Fitting a nanobody to a DUF1788 protein

This site poses a problem of mixed chemistry. On the target, a DUF1788 domain-containing protein from Methanomicrobia, helices and loops display nonpolar side chains among glutamates and lysines. A binder must cover the greasy patches while leaving the polar groups either water or a partner. All structures and binding outcomes here are computational estimates, not measurements.

Target: MKLEERLELLKEELQKEDFLKARGLGNEVPFWIFDYPPEKELLVRDTITKVIPALEKKSIQVLEIDLYDVCLEILEKKISAEKIGSFEGNKGSDELLKKLKLMLKPDILKNAIQQKMNENDGFQLIFLTGVGKAWPMVRSHSVLNNLQPLLGNIPLVTFYPGKYSGFDLSLFGKFRDANYYRAFRLINTDNVSQS

Starting nanobody: QVQLQESGGGLVQPGGSLRLSCAASGFTGDTLFSSWVRQAPGEGREWVSDIGWILGEKFYADSVKGRFTIARDNVKNTLYLLMDSLKSDDTAVYYCARLTLELGGEPTLTFHWGQGTQVTVSS

Numbering is sequential along each chain and follows no antibody scheme. Initially, the binder's CDR1 spans target Tyr68 to Ile84, CDR2 forms backbone hydrogen bonds with target Glu76, CDR3 covers a largely nonpolar surface, and the framework meets target Glu88. Each round makes substitutions in the binder and is compared with the running best. Only improvements are carried forward.

1. We begin with Leu99→Ile + Leu101→Trp + Pro107→Ile in CDR3. Leu99 touches target Ile79 and Ile84, Leu101 target Tyr68 and Met137, and Pro107 target Leu97 and Met137. The result is a large predicted loss. The variant cannot be placed reliably, so its contacts are unknown. Tryptophan may be too bulky, but its effect is not isolated.

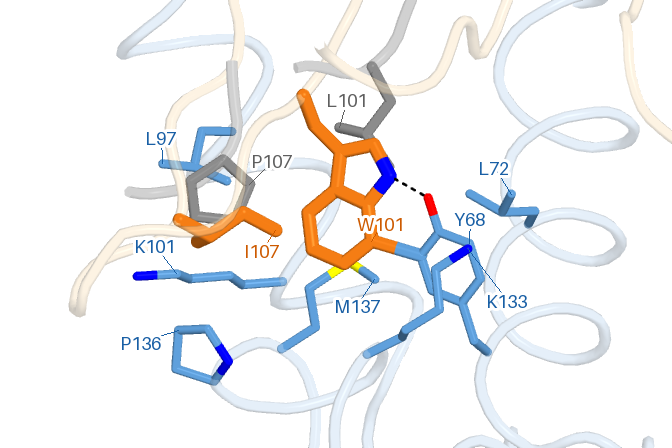
Leu101→Trp and Pro107→Ile, with old side chains gray, new ones orange, and target residues including Tyr68, Leu97 and Met137 blue. The close-ups each come from a single predicted structure, whose polar contacts are dashed; the discussion ignores those that don't recur across predictions.

2. Leu103→Val + Pro107→Val changes CDR3 where Leu103 meets target Tyr68 and Pro107 meets target Leu97 and Met137. Predicted binding is improved, making this the running best. Val103 keeps Tyr68, Val107 keeps Leu97 but leaves Met137, and both reach target Pro136. Compact branched side chains may suit this patch, though either substitution could be responsible.

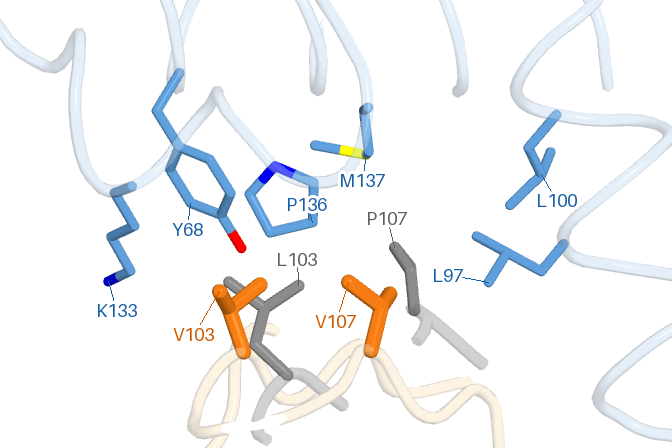
Leu103→Val and Pro107→Val beside target Tyr68, Leu97 and Pro136.

3. Phe33→Ile + Phe111→Tyr replaces two phenylalanines: one in CDR1 against target Glu76, Ile79, Ser80 and Ile84, the other in CDR3 against target Ile84, Phe87 and Glu88. Predicted binding is essentially unchanged. Ile33 retains Ile79 and Ser80, Tyr111 retains Phe87, and binder Leu32 gains target Leu75. Neither phenylalanine seems indispensable.

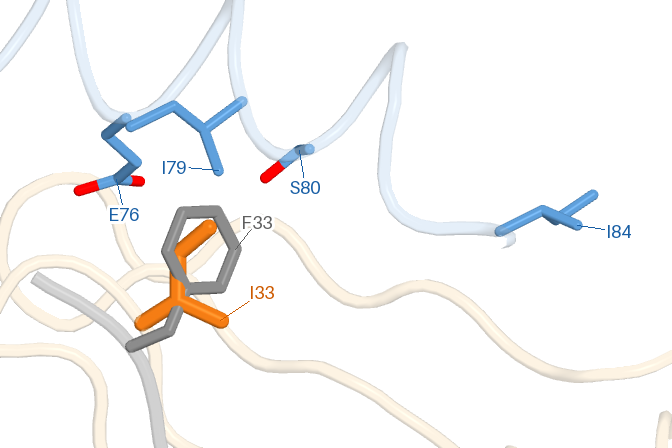
Phe33→Ile near target Glu76, Ile79, Ser80 and Ile84.

4. Next comes Asp50→Thr + Ile54→Leu + Leu101→Phe. In CDR2, Asp50 touches target Ile84, while Ile54 touches target Leu72 and Glu73 and has a backbone hydrogen bond with Glu76. Leu101 meets target Tyr68 and Met137. This is a far poorer predicted binder. No dependable complex emerges to show which change is responsible.

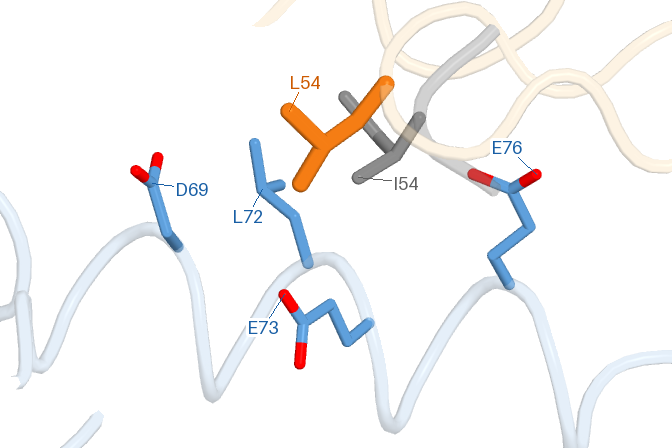
Ile54→Leu beside target Leu72, Glu73 and Glu76.

5. Phe33→Gly removes the ring lying against target Glu76, Ile79, Ser80 and Ile84. Predicted binding stays about level. Gly33 only grazes Ile84. Elsewhere, binder Asp50 hydrogen-bonds to the Ile84 backbone, binder Leu99 and Thr108 reach target Phe87 and Gly92 respectively, and binder Leu109 leaves target Leu100. Either the ring contributes little or these adjustments compensate.

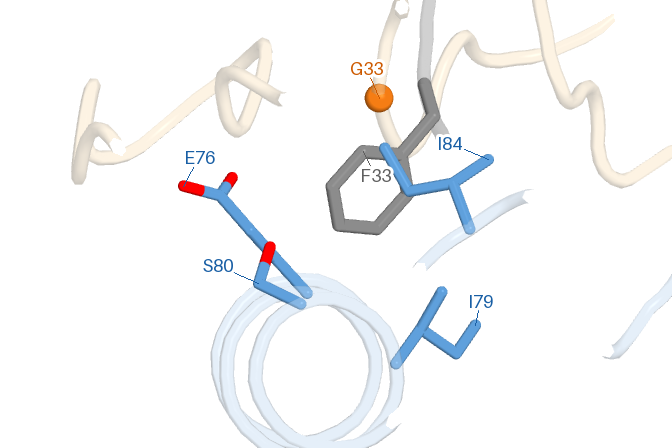
Phe33→Gly facing target Glu76, Ile79, Ser80 and Ile84.

6. Leu101→Gly deletes the side chain touching target Tyr68 and Met137. Predicted binding is sharply reduced, and the binder's placement becomes uncertain. This single substitution shows that the position matters, probably because leucine covers nonpolar surface, although glycine may also loosen the loop.

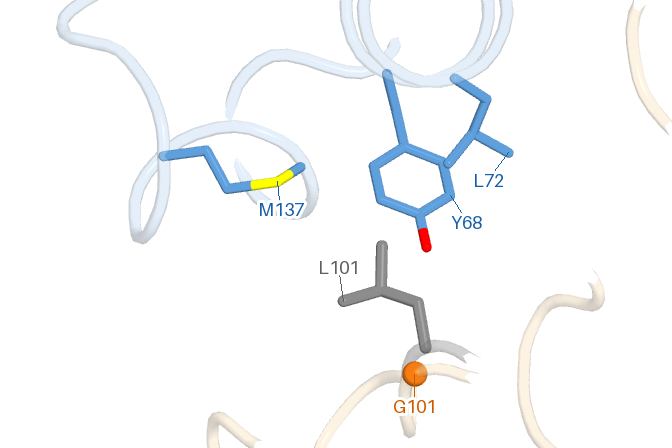
Leu101→Gly, overlaid on the earlier design's pose, near target Tyr68, Leu72 and Met137.

7. Asp30→Lys reverses a CDR1 charge. The aspartate forms a salt bridge with target Lys133, hydrogen-bonds to target Tyr68 and touches target Leu72. A large predicted loss follows, with no trustworthy geometry. Lysine would likely repel Lys133 and could not accept a hydrogen bond from the tyrosine.

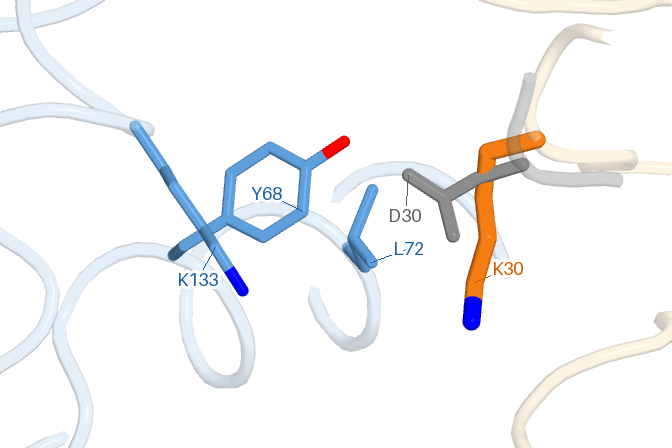
Asp30→Lys beside target Tyr68, Leu72 and Lys133.

8. Gly52→Asp + Val103→Ile + Val107→Ile enlarges three residues. Gly52 in CDR2 brushes target Glu76, while the valines share target Pro136 and touch target Tyr68 and Leu97 respectively. The variant is a much poorer predicted binder, and its contacts cannot be assigned. Repulsion from Glu76 and crowding around Pro136 are both plausible.

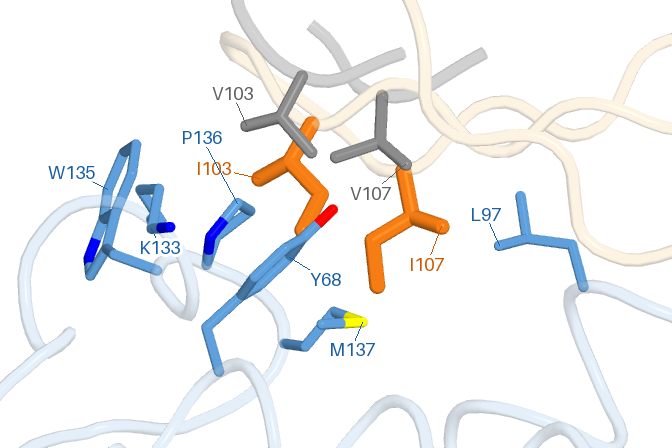
Val103→Ile and Val107→Ile around target Tyr68, Leu97 and Pro136.

9. Gly52→Arg puts a long cation where glycine skims target Glu76. Predicted binding is reduced. Arg52 lies against Glu76 and hydrogen-bonds to its backbone, and the binder gains contacts with target Leu75 and Met137. However, binder Asp30 loses its salt bridge, and binder Trp47 and Phe59 leave target Gly85 and Ser80. Accommodating arginine may cost more than its bond repays.

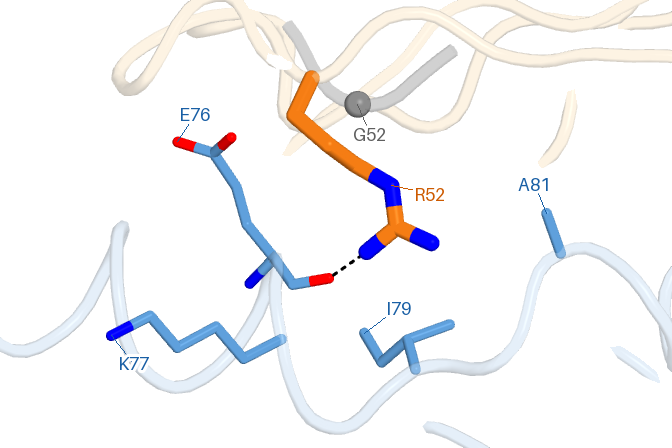
Gly52→Arg near target Glu76, Lys77 and Ile79.

10. Phe33→His brings a polar ring to the position touching target Glu76, Ile79, Ser80 and Ile84. This gives a predicted gain and joins the running best. His33 hydrogen-bonds to the backbones of Glu76 and Ile79 while still touching Ile84. Contacts form with target Leu75, Ala81 and Met137, although binder Asp30 and Arg45 lose their salt bridges and binder Phe59 leaves Ser80. Histidine probably helps by satisfying backbone groups, which phenylalanine, isoleucine and glycine have no polar side chain to do.

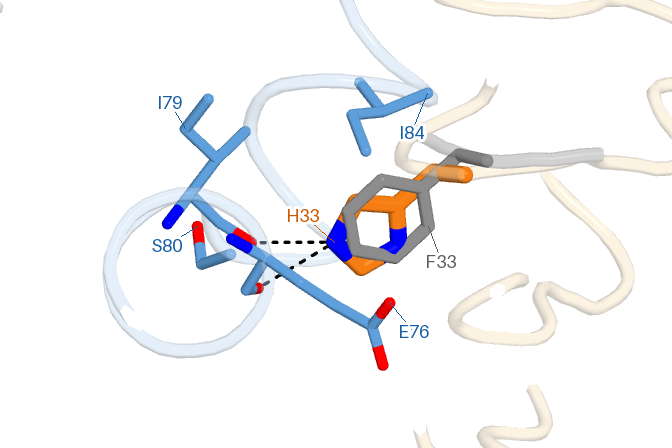
Phe33→His among target Glu76, Ile79, Ser80 and Ile84.

11. In Lys58→Thr + Glu106→Gly + Phe111→Leu, only Phe111 has steady contacts beforehand, now with target Ile84, Phe87, Gly89, Gly92 and Ser93. The variant is a better predicted binder, and all three substitutions are kept. Leu111 touches target Ile84 and Glu88, while Thr58 and Gly106 make no lasting contact. Binder Asp30 regains its salt bridge, and binder Leu101 and Leu109 pick up target Tyr68 and Phe87, though some other CDR3 contacts lapse. The smaller leucine may let the loop settle. Removing Glu106, initially near target Asp94, could also ease repulsion.

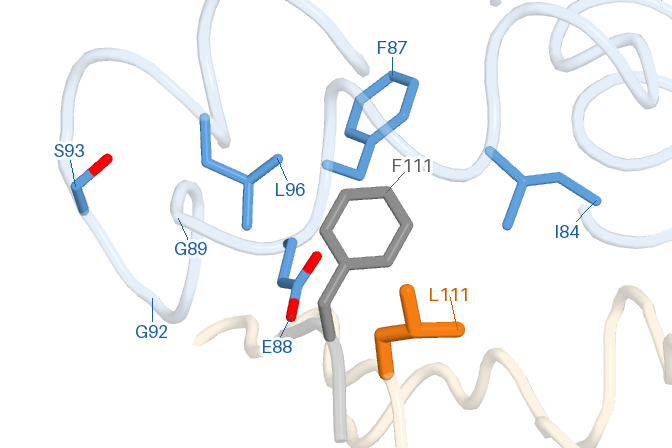
Phe111→Leu beside target Ile84, Phe87 and Glu88.

12. Ser34→Thr + Glu57→Asn alters CDR1 and CDR2 residues that lack steady target partners. Predicted binding hardly moves. Thr34 stays unengaged and Asn57 merely brushes target Glu76, so both seem peripheral.

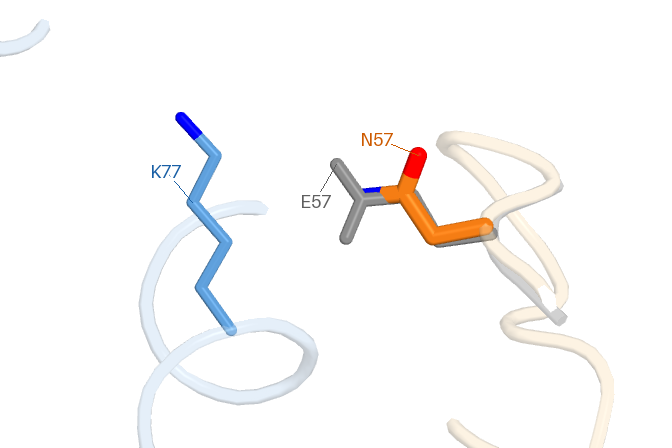
Glu57→Asn near target Lys77.

13. Leu101→Tyr offers a phenol ring where leucine meets target Tyr68 and Met137. The predicted loss is large, and no reliable arrangement is found. Together with the glycine result, and consistent with the rounds containing tryptophan and phenylalanine here, this suggests a space suited to a medium-sized aliphatic side chain.

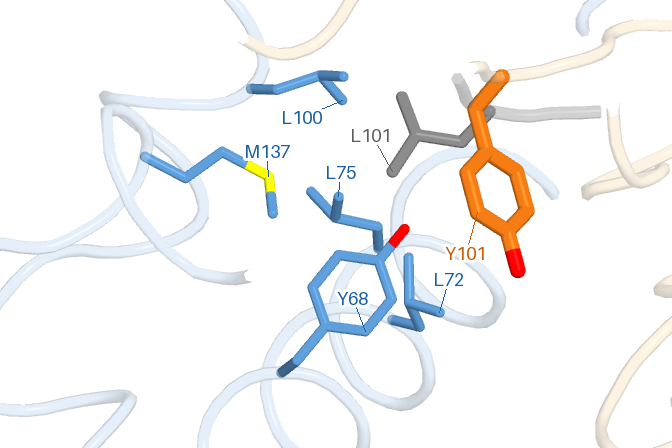
Leu101→Tyr among target Tyr68, Leu72, Leu75 and Met137.

14. His33→Asn + Leu111→Ile replaces the histidine bonded to the target backbone at Glu76 and Ile79, and the leucine touching target Ile84 and Glu88. Predicted binding is greatly reduced. Asn33 bonds to target Ser80 instead, and Ile111 keeps the same partners. CDR3 gains some contacts, while binder Asp50 and Phe59 leave target Ala81. Losing the backbone bonds probably contributes, but glycine was tolerated without them, so isoleucine's different branching may matter too.

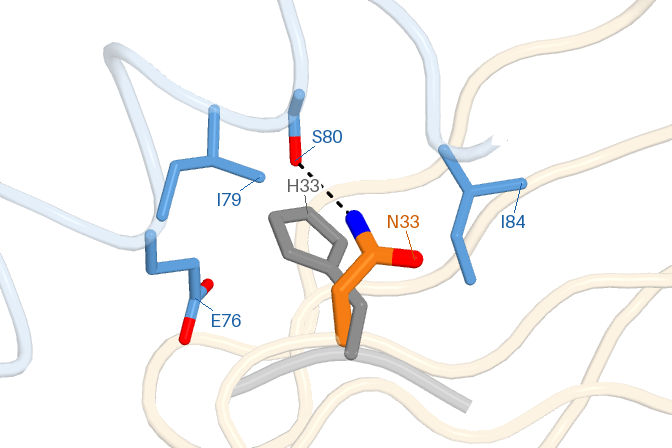
His33→Asn beside target Glu76, Ile79 and Ser80.

15. Glu57→Lys + Leu109→Gly changes an unengaged glutamate and a CDR3 leucine resting on target Phe87 and Leu96. A far poorer predicted binder results. Lys57 grazes target Glu76 and Gly109 scarcely reaches Leu96. Binder Asp30 also loses its salt bridge, and binder Leu101 leaves target Tyr68. Lost hydrophobic packing is the likelier cause, though the charge reversal is not tested separately.

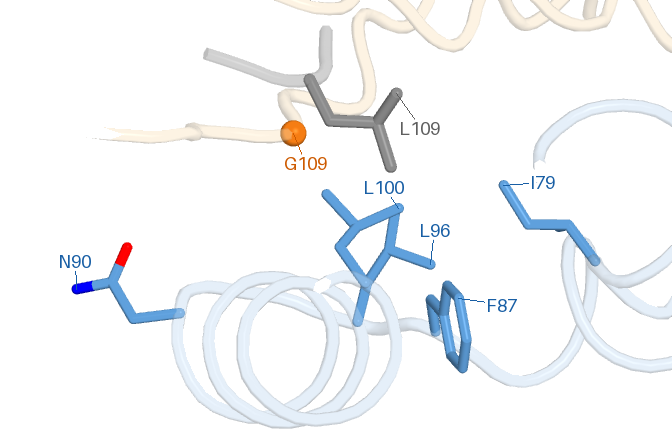
Leu109→Gly facing target Phe87, Leu96 and Leu100.

16. Glu102→Asp shortens a CDR3 side chain with no steady target contact. Predicted binding is about the same. Aspartate finds no partner either, and presumably presents the same charge to water.

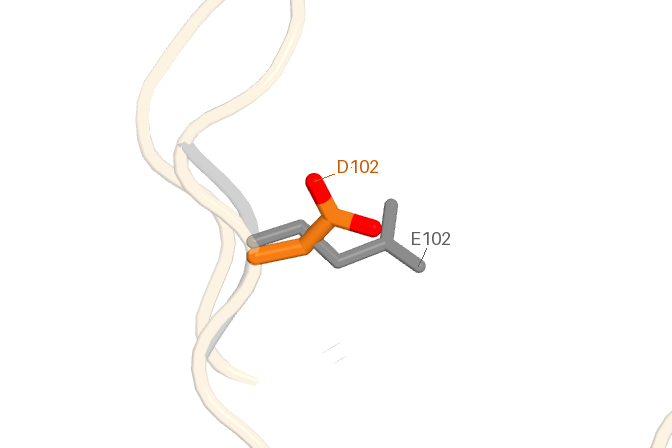
Glu102→Asp, with no target residue close enough to draw.

The overall best is the design from round 11, carrying Phe33→His + Lys58→Thr + Leu103→Val + Glu106→Gly + Pro107→Val + Phe111→Leu. It is a far better predicted binder than the start, with a confidently modelled interface.

Final nanobody: QVQLQESGGGLVQPGGSLRLSCAASGFTGDTLHSSWVRQAPGEGREWVSDIGWILGETFYADSVKGRFTIARDNVKNTLYLLMDSLKSDDTAVYYCARLTLEVGGGVTLTLHWGQGTQVTVSS

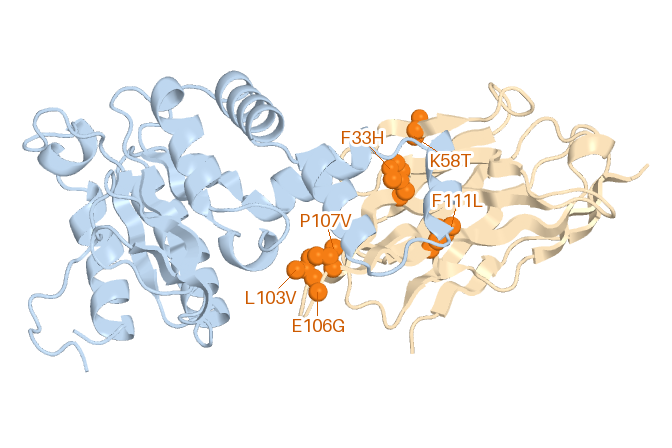
The final complex, with the target pale blue, the binder pale orange and the substituted side chains as orange spheres.

What does this target want? The predictions favor closely fitted aliphatic side chains in the binder's CDR3: Leu101 against target Tyr68 and Met137, and probably Leu109 against target Phe87 and Leu96. Valines at binder positions 103 and 107 and leucine at 111 are favored too, although only as parts of combined substitutions.

They also favor precisely placed polar groups: binder Asp30 facing target Lys133 and Tyr68, and binder His33 bonding to the target backbone at Glu76 and Ile79, alongside CDR2's backbone bonds with Glu76. In the binder, they argue against glycine or an aromatic ring at 101, lysine at 30, arginine in place of Gly52, and probably the loss of the side chain at 109.